# Mutating a nanobody against an Aeropyrum protease

Our target is a subtilisin-like serine protease from Aeropyrum.

Target sequence, possibly a single domain of the protein: MTAGIRLYRVYYSTYNDDVHSRIVEELRSRFGVEVRDHRSTVVREFRFVEVLLGEPGREAEIEEAVKSHGDSVFGVKVEWIDTTR

Starting nanobody, numbered sequentially along the chain: QWQLVESGGGLVQAGGSLRLSCTASGRGFSKLDMGWYRQTAGNEREWVAYILRFGITYYADSVKGRFTISRDNAKNTVYLQMNSLKPEDTAVYYCAAADLLLSPDFLAEDYDSWGQGTPVTVSS

Computed backbone of the complex, before any changes:
Amino acid sequence: MTAGIRLYRVYYSTYNDDVHSRIVEELRSRFGVEVRDHRSTVVREFRFVEVLLGEPGREAEIEEAVKSHGDSVFGVKVEWIDTTR
Amino acid sequence: QWQLVESGGGLVQAGGSLRLSCTASGRGFSKLDMGWYRQTAGNEREWVAYILRFGITYYADSVKGRFTISRDNAKNTVYLQMNSLKPEDTAVYYCAAADLLLSPDFLAEDYDSWGQGTPVTVSS
């Protein structure tokens, strides 16, 4: 929203809260960065996380990390957000 | 700010269908997330459906299976196909736009780009 954000937005669906928690922890540990989990109260399977990795070009790595958690995870999208440009 | 124009509202019998449209003017439609909201007198706007810029959709429980949100980026337009309409669907329907998703709960108060609304009345 405001100027100065550089991060990845990660969207996926899963009905399994434990799988979601493992994904968040893997993203934190693999990339060594803060991960913000924006939990939905209205669409329970909707997962929306921000990965505070400030360099572009890592979408495929992040997508692979999320998808590796199995068939209970679907609708995966990763986008790079850069409002500084 | 985007300029948003809704159309397609009207009077329809219960069980019927309507298709709402929202056309955006201004910059970068393909970069917008879009939502439909509805409002009855004396109440706050209620979220109905949301579509992300890359096409993934979400629906409120009260409309799942009956309403479909879609987008046509070539026409700068988002649609709400409303089937199996019920009297409780009667409301003024608004579209909203954002260039970044602000809340995973699709809260109406997070958005400042809205259309003027199109009224829908479902008679019994």
């Amino acid at each position: 929203m405001t100027a100065g954000i550089r991060l990845y937005r990660v969207y996926y669906s899963t009905y399994n809260d434990d799988v979601h928690s493992r994904i968040v922890e893997e993203l934190r540990s693999r990339f060594g960065v803060e991960v913000r989990d924006h939990r939905s109260t209205v669409v329970r399977e909707f997962r929306f996380v921000e990965v505070l990795l400030g360099e572009p070009g890592r979408e495929a790595e992040i997508e692979e990390a999320v998808k590796s958690h199995g068939d209970s995870v679907f609708g995966v999208k990763v986008e790079w957000i850069d409002t500084t440009r | 700010q985007w300029q948003l124009v809704e159309s397609g509202g009207g009077l329809v019998q219960a069980g019927g269908s309507l298709r709402l449209s929202c056309t955006a003017s201004g910059r970068g439609f393909s970069k917008l997330d879009m939502g439909w909201y509805r409002q009855t007198a004396g109440n706050e706007r209620e979220w109905v459906a949301y579509i992300l810029r890359f096409g993934i959709t979400y629906y409120a429980d009260s409309v799942k299976g009956r309403f479909t949100i879609s987008r046509d980026n070539a026409k700068n337009t988002v649609y709400l196909q409303m089937n199996s309409l019920k009297p409780e669907d009667t409301a003024v329907y608004y579209c909203a736009a954002a260039d970044l998703l602000l809340s995973p709960d699709f809260l109406a108060e997070d958005y400042d780009s809205w259309g003027q609304g199109t009224p829908v009345t479902v008679s019994s």

Every structure and binding outcome we discuss comes from a computer prediction, with nothing measured in the lab.

## Design 1: R53K+F54W

We begin in the binder's CDR2 with R53K+F54W, and the modelled interface improves. Lys53 forms a salt bridge with the target's Glu79, just as arginine does. Trp54 keeps phenylalanine's contacts with target Tyr11 and Lys77, and its larger ring also reaches Glu79. That wider coverage may help, although this design cannot separate the two mutations. We carry both forward.

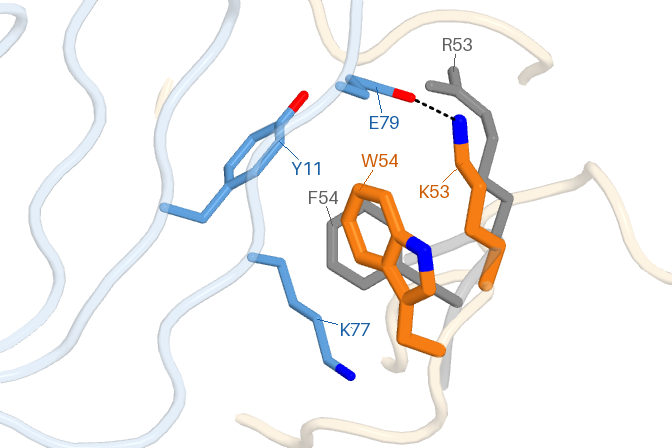
R53K+F54W beside target Tyr11, Lys77 and Glu79, with old side chains in gray, new ones in orange and target residues in blue. Here and below, any dashes link polar atoms that lie close in one sampled model; only those that persist from model to model count as bonds in the text.

## Design 2: P104L+D105Q

With P104L+D105Q in CDR3, we expect a much weaker binder than the best design so far. The binder's Pro104 nestles among target His38, Arg39, Ser40, Phe46 and Phe48, with a backbone hydrogen bond to Ser40. Next door, Asp105 hydrogen-bonds to target Ser40 and Thr41. Leucine and glutamine only graze this surface, and the binder's Leu100 loses its packing on target Arg9 and Ile81. A compact ring followed by a short hydrogen-bond acceptor seems to suit this target loop, so we keep the original pair.

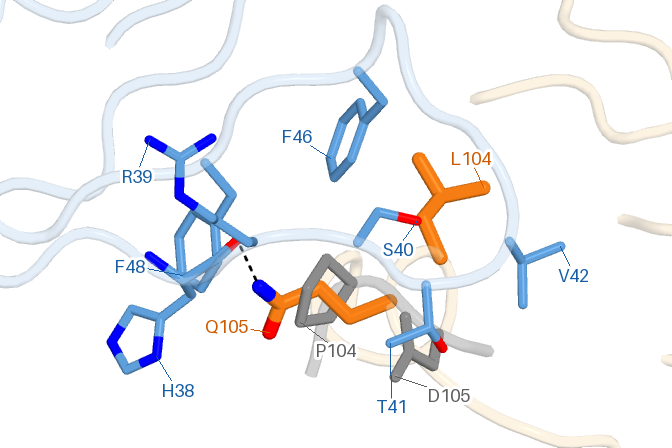
P104L+D105Q with the target stretch from His38 to Val42, plus Phe46 and Phe48.

## Design 3: K53R+Y58F

Back in CDR2, K53R+Y58F makes the modelled interface deteriorate. Arg53 still pairs with target Glu79, and Phe58 lies against target Val43 and Phe46 as tyrosine does. The visible loss is at the binder's Ile56, which comes away from target Gly75 and Lys77. From this design alone we cannot say which mutation is responsible, and we set it aside.

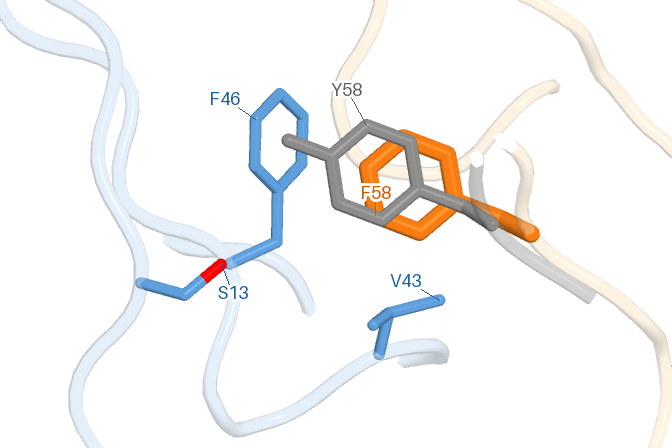
Y58F near target Ser13, Val43 and Phe46.

## Design 4: Y58F

Now take Y58F alone: it is expected to give a stronger binder, and becomes the best design so far. The ring touches target Val43 and Phe46 with or without its hydroxyl, so the contacts offer no clear explanation, though a less polar ring may suit these hydrophobic partners. Notice that this design differs from the previous one only at binder position 53. In this background, then, the predictions prefer lysine to arginine.

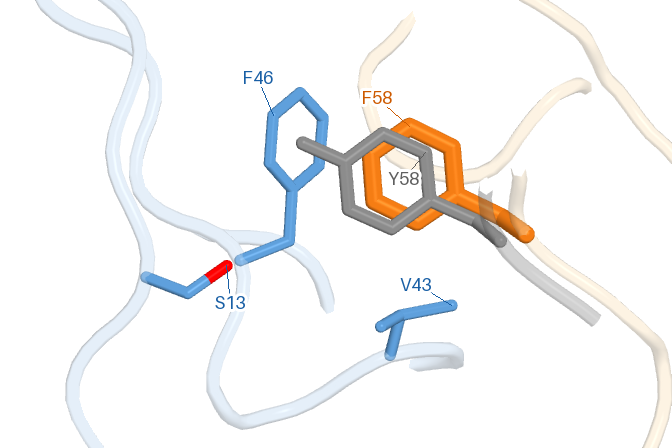
Binder position 58 in Y58F, with target Ser13, Val43 and Phe46.

## Design 5: W54Y+D105Y

When we make W54Y+D105Y, the modelled interface deteriorates sharply. The nanobody can no longer be placed reliably, so we have no new contacts to read. We are giving up tryptophan's broad cover of target Tyr11, Lys77 and Glu79, and putting a bulky ring where aspartate hydrogen-bonds to target Ser40 and Thr41. Either could be costly, and neither stays.

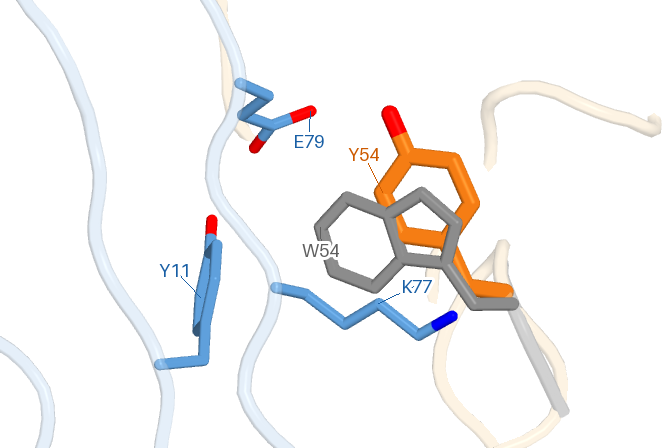
W54Y laid onto the earlier design's pose, beside target Tyr11, Lys77 and Glu79.

## Design 6: L52F+F106I

The L52F+F106I design is expected to be a far weaker binder. Beforehand, Leu52 in CDR2 just brushes target Tyr11, while Phe106 in CDR3 rests on target Phe46. Afterwards, the binding position is uncertain. Perhaps a ring crowds position 52, or perhaps isoleucine cannot replace the aromatic contact at 106. We discard the pair.

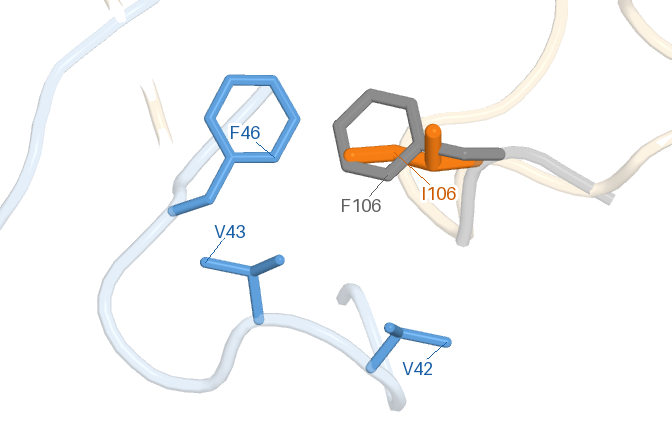
F106I with target Val42, Val43 and Phe46.

## Design 7: K53R+W54F

K53R+W54F restores two starting residues while keeping Phe58, and the modelled interface deteriorates greatly. The salt bridge to target Glu79 disappears, as does the ring's packing on target Tyr11 and Lys77. Both new side chains merely skim Glu79. Added contacts from the binder's Leu52 and Phe106 apparently cannot compensate. This agrees with our first design, and we stay with Lys53 and Trp54.

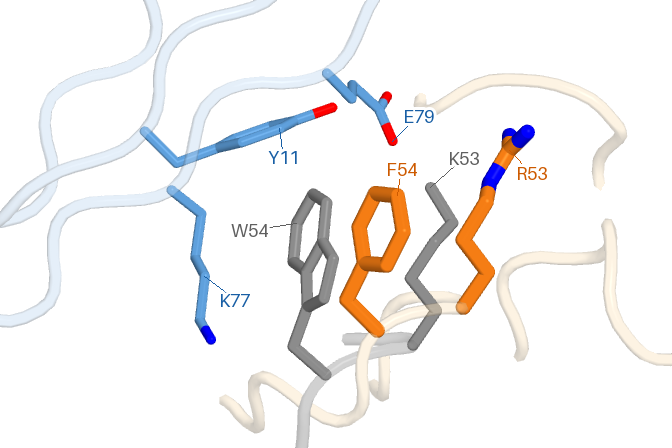
K53R+W54F beside target Tyr11, Lys77 and Glu79.

## Design 8: F58S+L101P

Next comes F58S+L101P, predicted to be a much weaker binder, with no dependable bound arrangement. Serine removes the ring that covers target Val43 and Phe46. In CDR3, Leu101 fits against target Tyr11, Phe46 and Phe48 and makes a backbone hydrogen bond to target Arg9. Proline has less reach, restricts the backbone and lacks an amide hydrogen, so it could disturb both roles. We keep neither mutation.

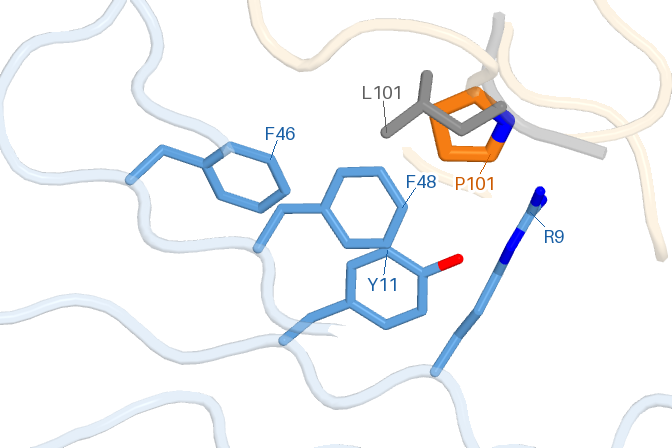
L101P among target Arg9, Tyr11, Phe46 and Phe48.

## Design 9: W54F+P104L

Under W54F+P104L, the modelled interface deteriorates badly. Phe54 retains tryptophan's partners. Leu104 keeps the backbone bond to target Ser40, but trades packing on His38 and Ser40 for Val43. Other binder residues shift too: Trp47 in the framework loses target Val43, Ile56 loses target Lys77, and Leu101 loses target Phe46. The nanobody seems to sit differently across the whole site, and we drop this design.

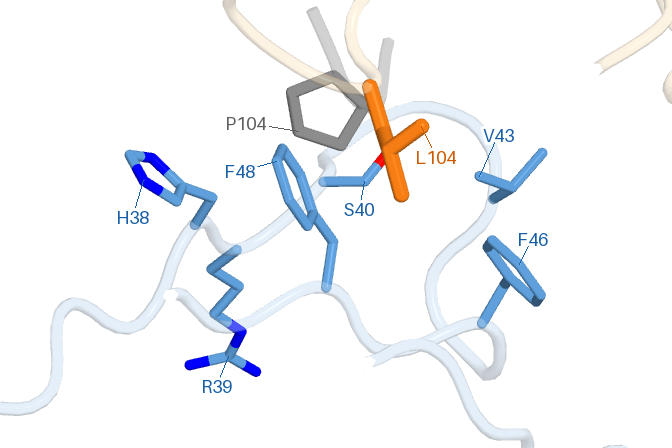
P104L with target His38, Arg39, Ser40, Val43, Phe46 and Phe48.

## Design 10: W54F+L100N

From W54F+L100N we expect a far weaker binder, and the contacts do little to explain it. Phe54 still meets target Tyr11, Lys77 and Glu79. In CDR3, Asn100 makes glancing contact with target Arg9 and Ile81, much like leucine, and also brushes Glu79. Both mutations reduce hydrophobic surface, which is one possible reason. The best design so far stands.

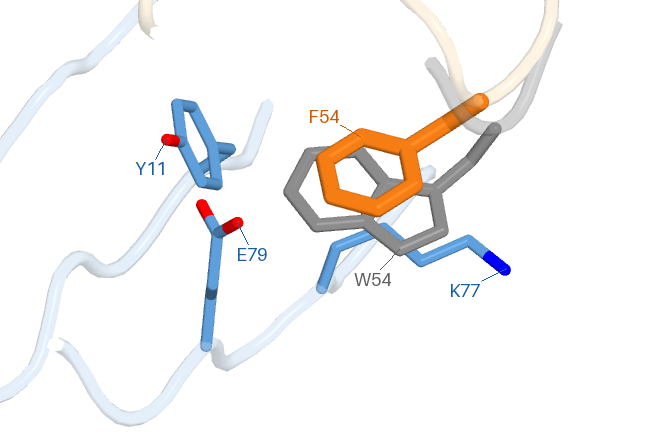
W54F against target Tyr11, Lys77 and Glu79.

## Design 11: W54Y+I56V+L101F

With the triple mutation W54Y+I56V+L101F, the modelled interface deteriorates severely, and no trustworthy placement emerges. We shrink two CDR2 side chains that both lean on target Lys77, while putting a rigid ring where leucine fits against target Tyr11, Phe46 and Phe48. Lost packing and crowding are both plausible. All three mutations are left behind.

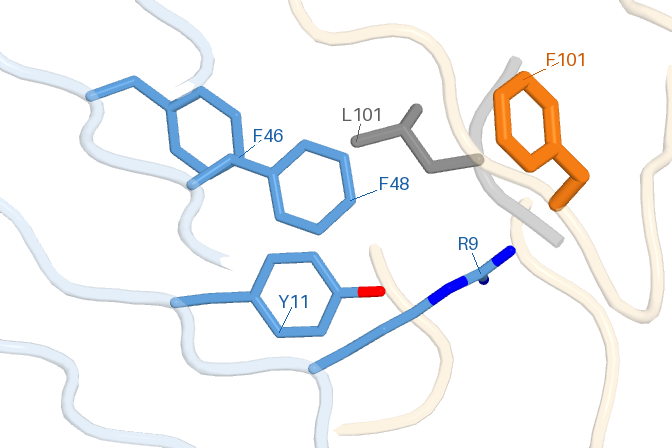
L101F with target Arg9, Tyr11, Phe46 and Phe48.

## Design 12: L101M

What about L101M by itself? It is expected to make a much weaker binder, so we do not adopt this design. Met101 loses leucine's backbone bond to target Arg9 and its contact with Phe46, reaching instead to target His38, Val49 and Glu50. Meanwhile the binder's Asp99 forms a new salt bridge with target Arg9, and the binder's Trp47, Ile56 and Pro104 all lose packing. In this setting, the flexible methionine seems to let CDR3 settle into a less favorable arrangement.

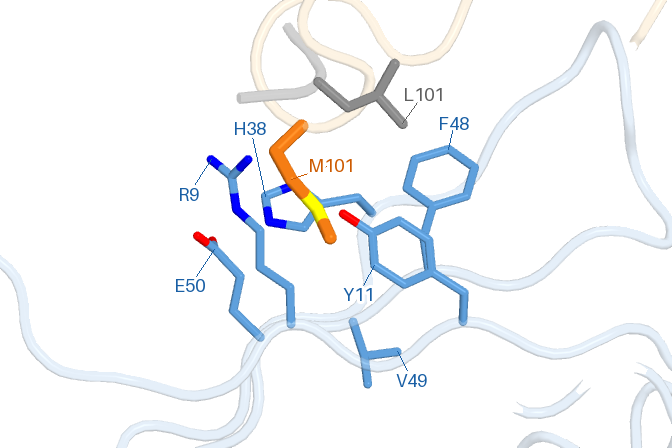
L101M, with the old binder laid onto the new pose, near target Arg9, Tyr11, His38, Phe48, Val49 and Glu50.

## Design 13: F58I+P104W+D105Y

F58I+P104W+D105Y causes a large deterioration in the modelled interface, leaving the nanobody's position unresolved. Big aromatic side chains replace the small proline and aspartate that fit the target loop around Ser40, and binder position 58 loses its ring beside target Val43 and Phe46. Crowding at the loop is a reasonable guess, but we cannot single out a mutation. None is retained.

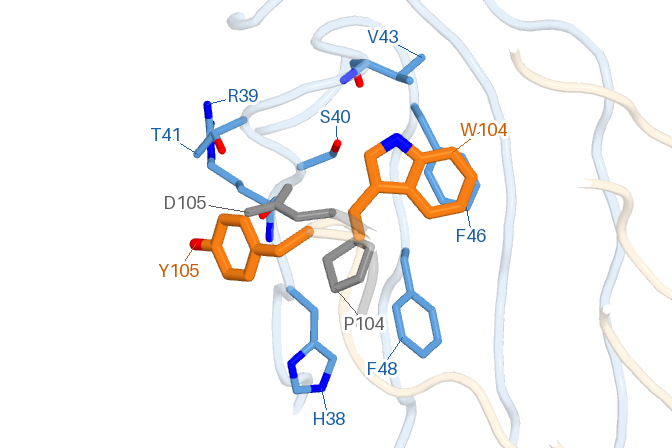
P104W+D105Y laid onto the earlier design's pose, with target His38 to Thr41, Val43, Phe46 and Phe48.

## Design 14: P104Y

On its own, P104Y is expected to yield a far weaker binder. Tyr104 preserves the backbone bond to target Ser40 and contact with Phe46 and Phe48, but gives up packing on His38 and Ser40 and reaches target Tyr11. The binder's Trp47, Ile56 and Leu101 lose the same contacts as in design 9. Here we can assign the effect to position 104, where proline's small size or rigidity probably matters. Proline stays.

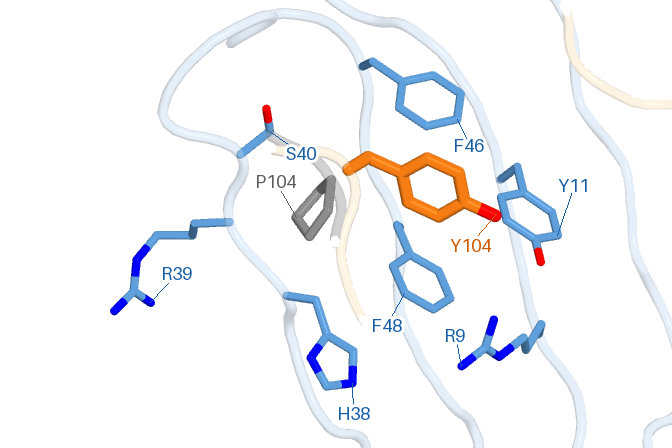
P104Y among target Arg9, Tyr11, His38 to Ser40, Phe46 and Phe48.

## Design 15: W54F+L102K

We try W54F+L102K, and the modelled interface deteriorates steeply, with no reliable complex to inspect. Phenylalanine offers less surface to target Tyr11, Lys77 and Glu79. Leu102 in CDR3 has no consistent target contact, so lysine there might act through loop shape or charge. We reject the pair without knowing how the cost divides.

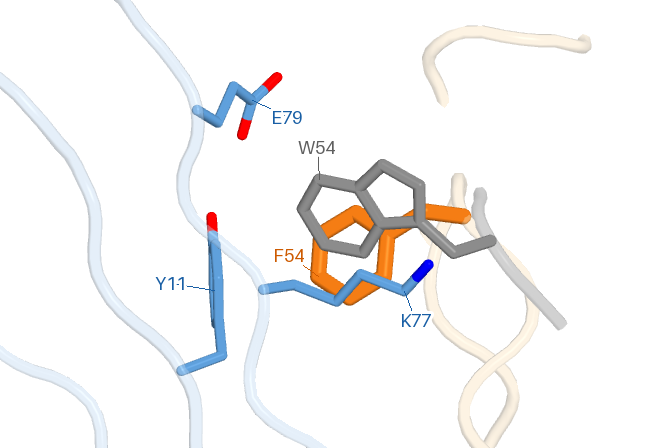
W54F next to target Tyr11, Lys77 and Glu79.

## Design 16: D99L+L101M+A108P

Combining D99L+L101M+A108P in CDR3, we expect a stronger binder. This time Met101 keeps leucine's backbone bond to target Arg9 and its packing on Tyr11, Phe46 and Phe48. The binder's Phe106 gains target Val42, although Asp105 loses its bond to target Ser40 and its packing on Thr41 and Val42.

Why does methionine fare differently from design 12? Binder positions 99 and 108 have no lasting target contact here, before or after. Removing Asp99 rules out the alternative salt bridge to target Arg9, and Pro108 may stiffen the loop, but both explanations are inferences. We carry all three mutations forward.

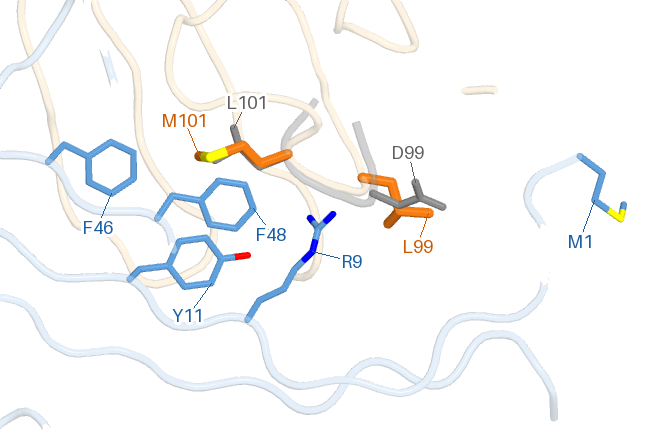
D99L+L101M with target Met1, Arg9, Tyr11, Phe46 and Phe48.

## Design 17: K53R+W54F+P104L

On this new background, K53R+W54F+P104L makes the modelled interface deteriorate heavily. Arg53 keeps the salt bridge to target Glu79 but brings its positive charge near target Arg9. Phe54 retains tryptophan's partners, Leu104 loses proline's packing on target His38 and Ser40, and the binder's Ile56 leaves target Gly75 and Lys77. Repulsion and poorer fit may both contribute, and we return to design 16.

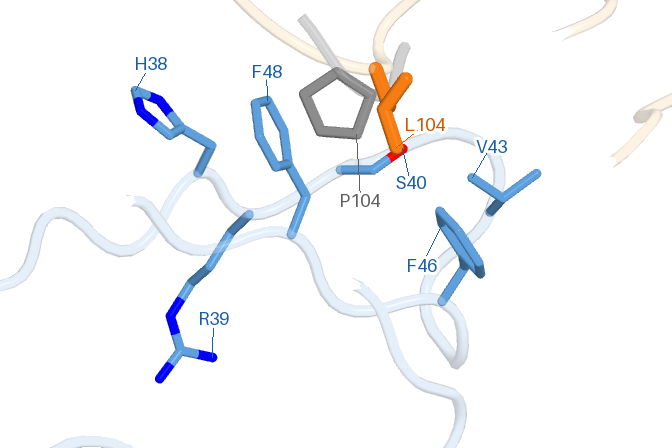
P104L beside target His38, Arg39, Ser40, Val43, Phe46 and Phe48.

## Design 18: A98V+Y111M

With A98V+Y111M, the modelled interface improves. Neither CDR3 position has a persistent target contact before or after, yet the binder's Leu52 now rests on target Phe46. The mutations may adjust how the loop is supported, though the contacts do not establish a cause. We keep both.

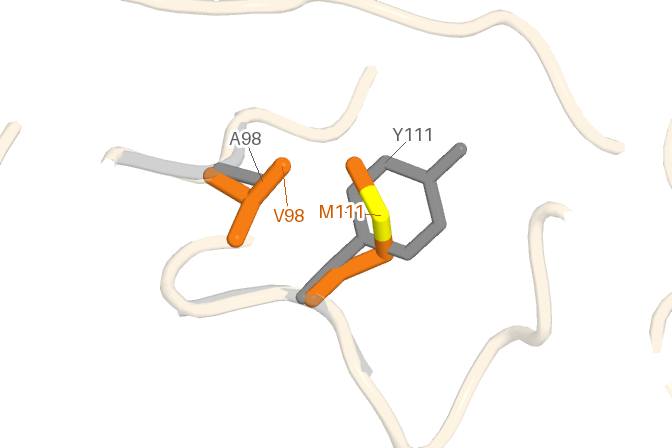
A98V+Y111M, with no target residue close enough to be drawn.

## R53K+F54W+Y58F+A98V+D99L+L101M+A108P+Y111M

Design 18 is our best overall. It is expected to be a much stronger binder than the starting nanobody, and its interface is predicted with confidence.

Its sequence is: QWQLVESGGGLVQAGGSLRLSCTASGRGFSKLDMGWYRQTAGNEREWVAYILKWGITFYADSVKGRFTISRDNAKNTVYLQMNSLKPEDTAVYYCAAVLLMLSPDFLPEDMDSWGQGTPVTVSS

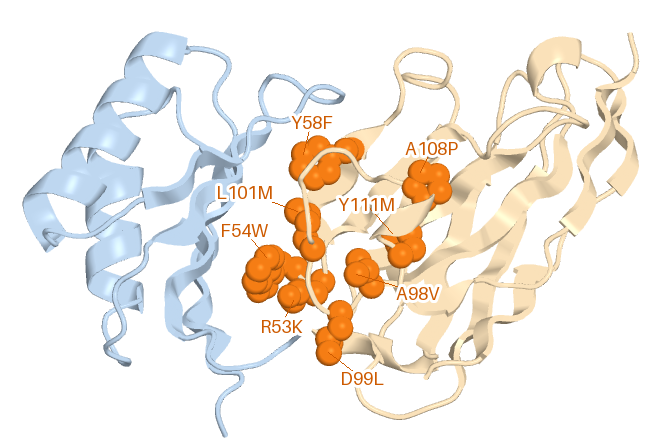
The whole final complex, with the target in pale blue, the binder in pale orange and side chains that differ from the start as orange spheres.

So what does this target want? The predictions favor hydrophobic cover around its Phe46. The binder's Leu52, Phe58, Met101, Pro104 and Phe106 all gather there, while framework Trp47 covers target Val42 and Val43.

In CDR2, they favor lysine at 53 to pair with target Glu79, a broad tryptophan at 54 over target Tyr11 and Lys77, and phenylalanine over tyrosine at 58. Ile56 stays against target Gly75 and Lys77 in every design we keep.

In CDR3, they favor a compact proline at 104, with Asp105 hydrogen-bonding to target Thr41 and Leu100 resting on target Arg9. Position 101 calls for a hydrophobic side chain that preserves the backbone bond to that arginine: leucine, or methionine when accompanied by D99L+A108P. Residues away from the contact surface count too, as A98V+Y111M shows.

The predictions disfavor bulkier residues at 104, arginine at 53 and L101M alone. Every design that shrinks Trp54, replaces Asp105 or removes the ring at 58 or 106 is also expected to bind much more weakly, although those mutations always come with others.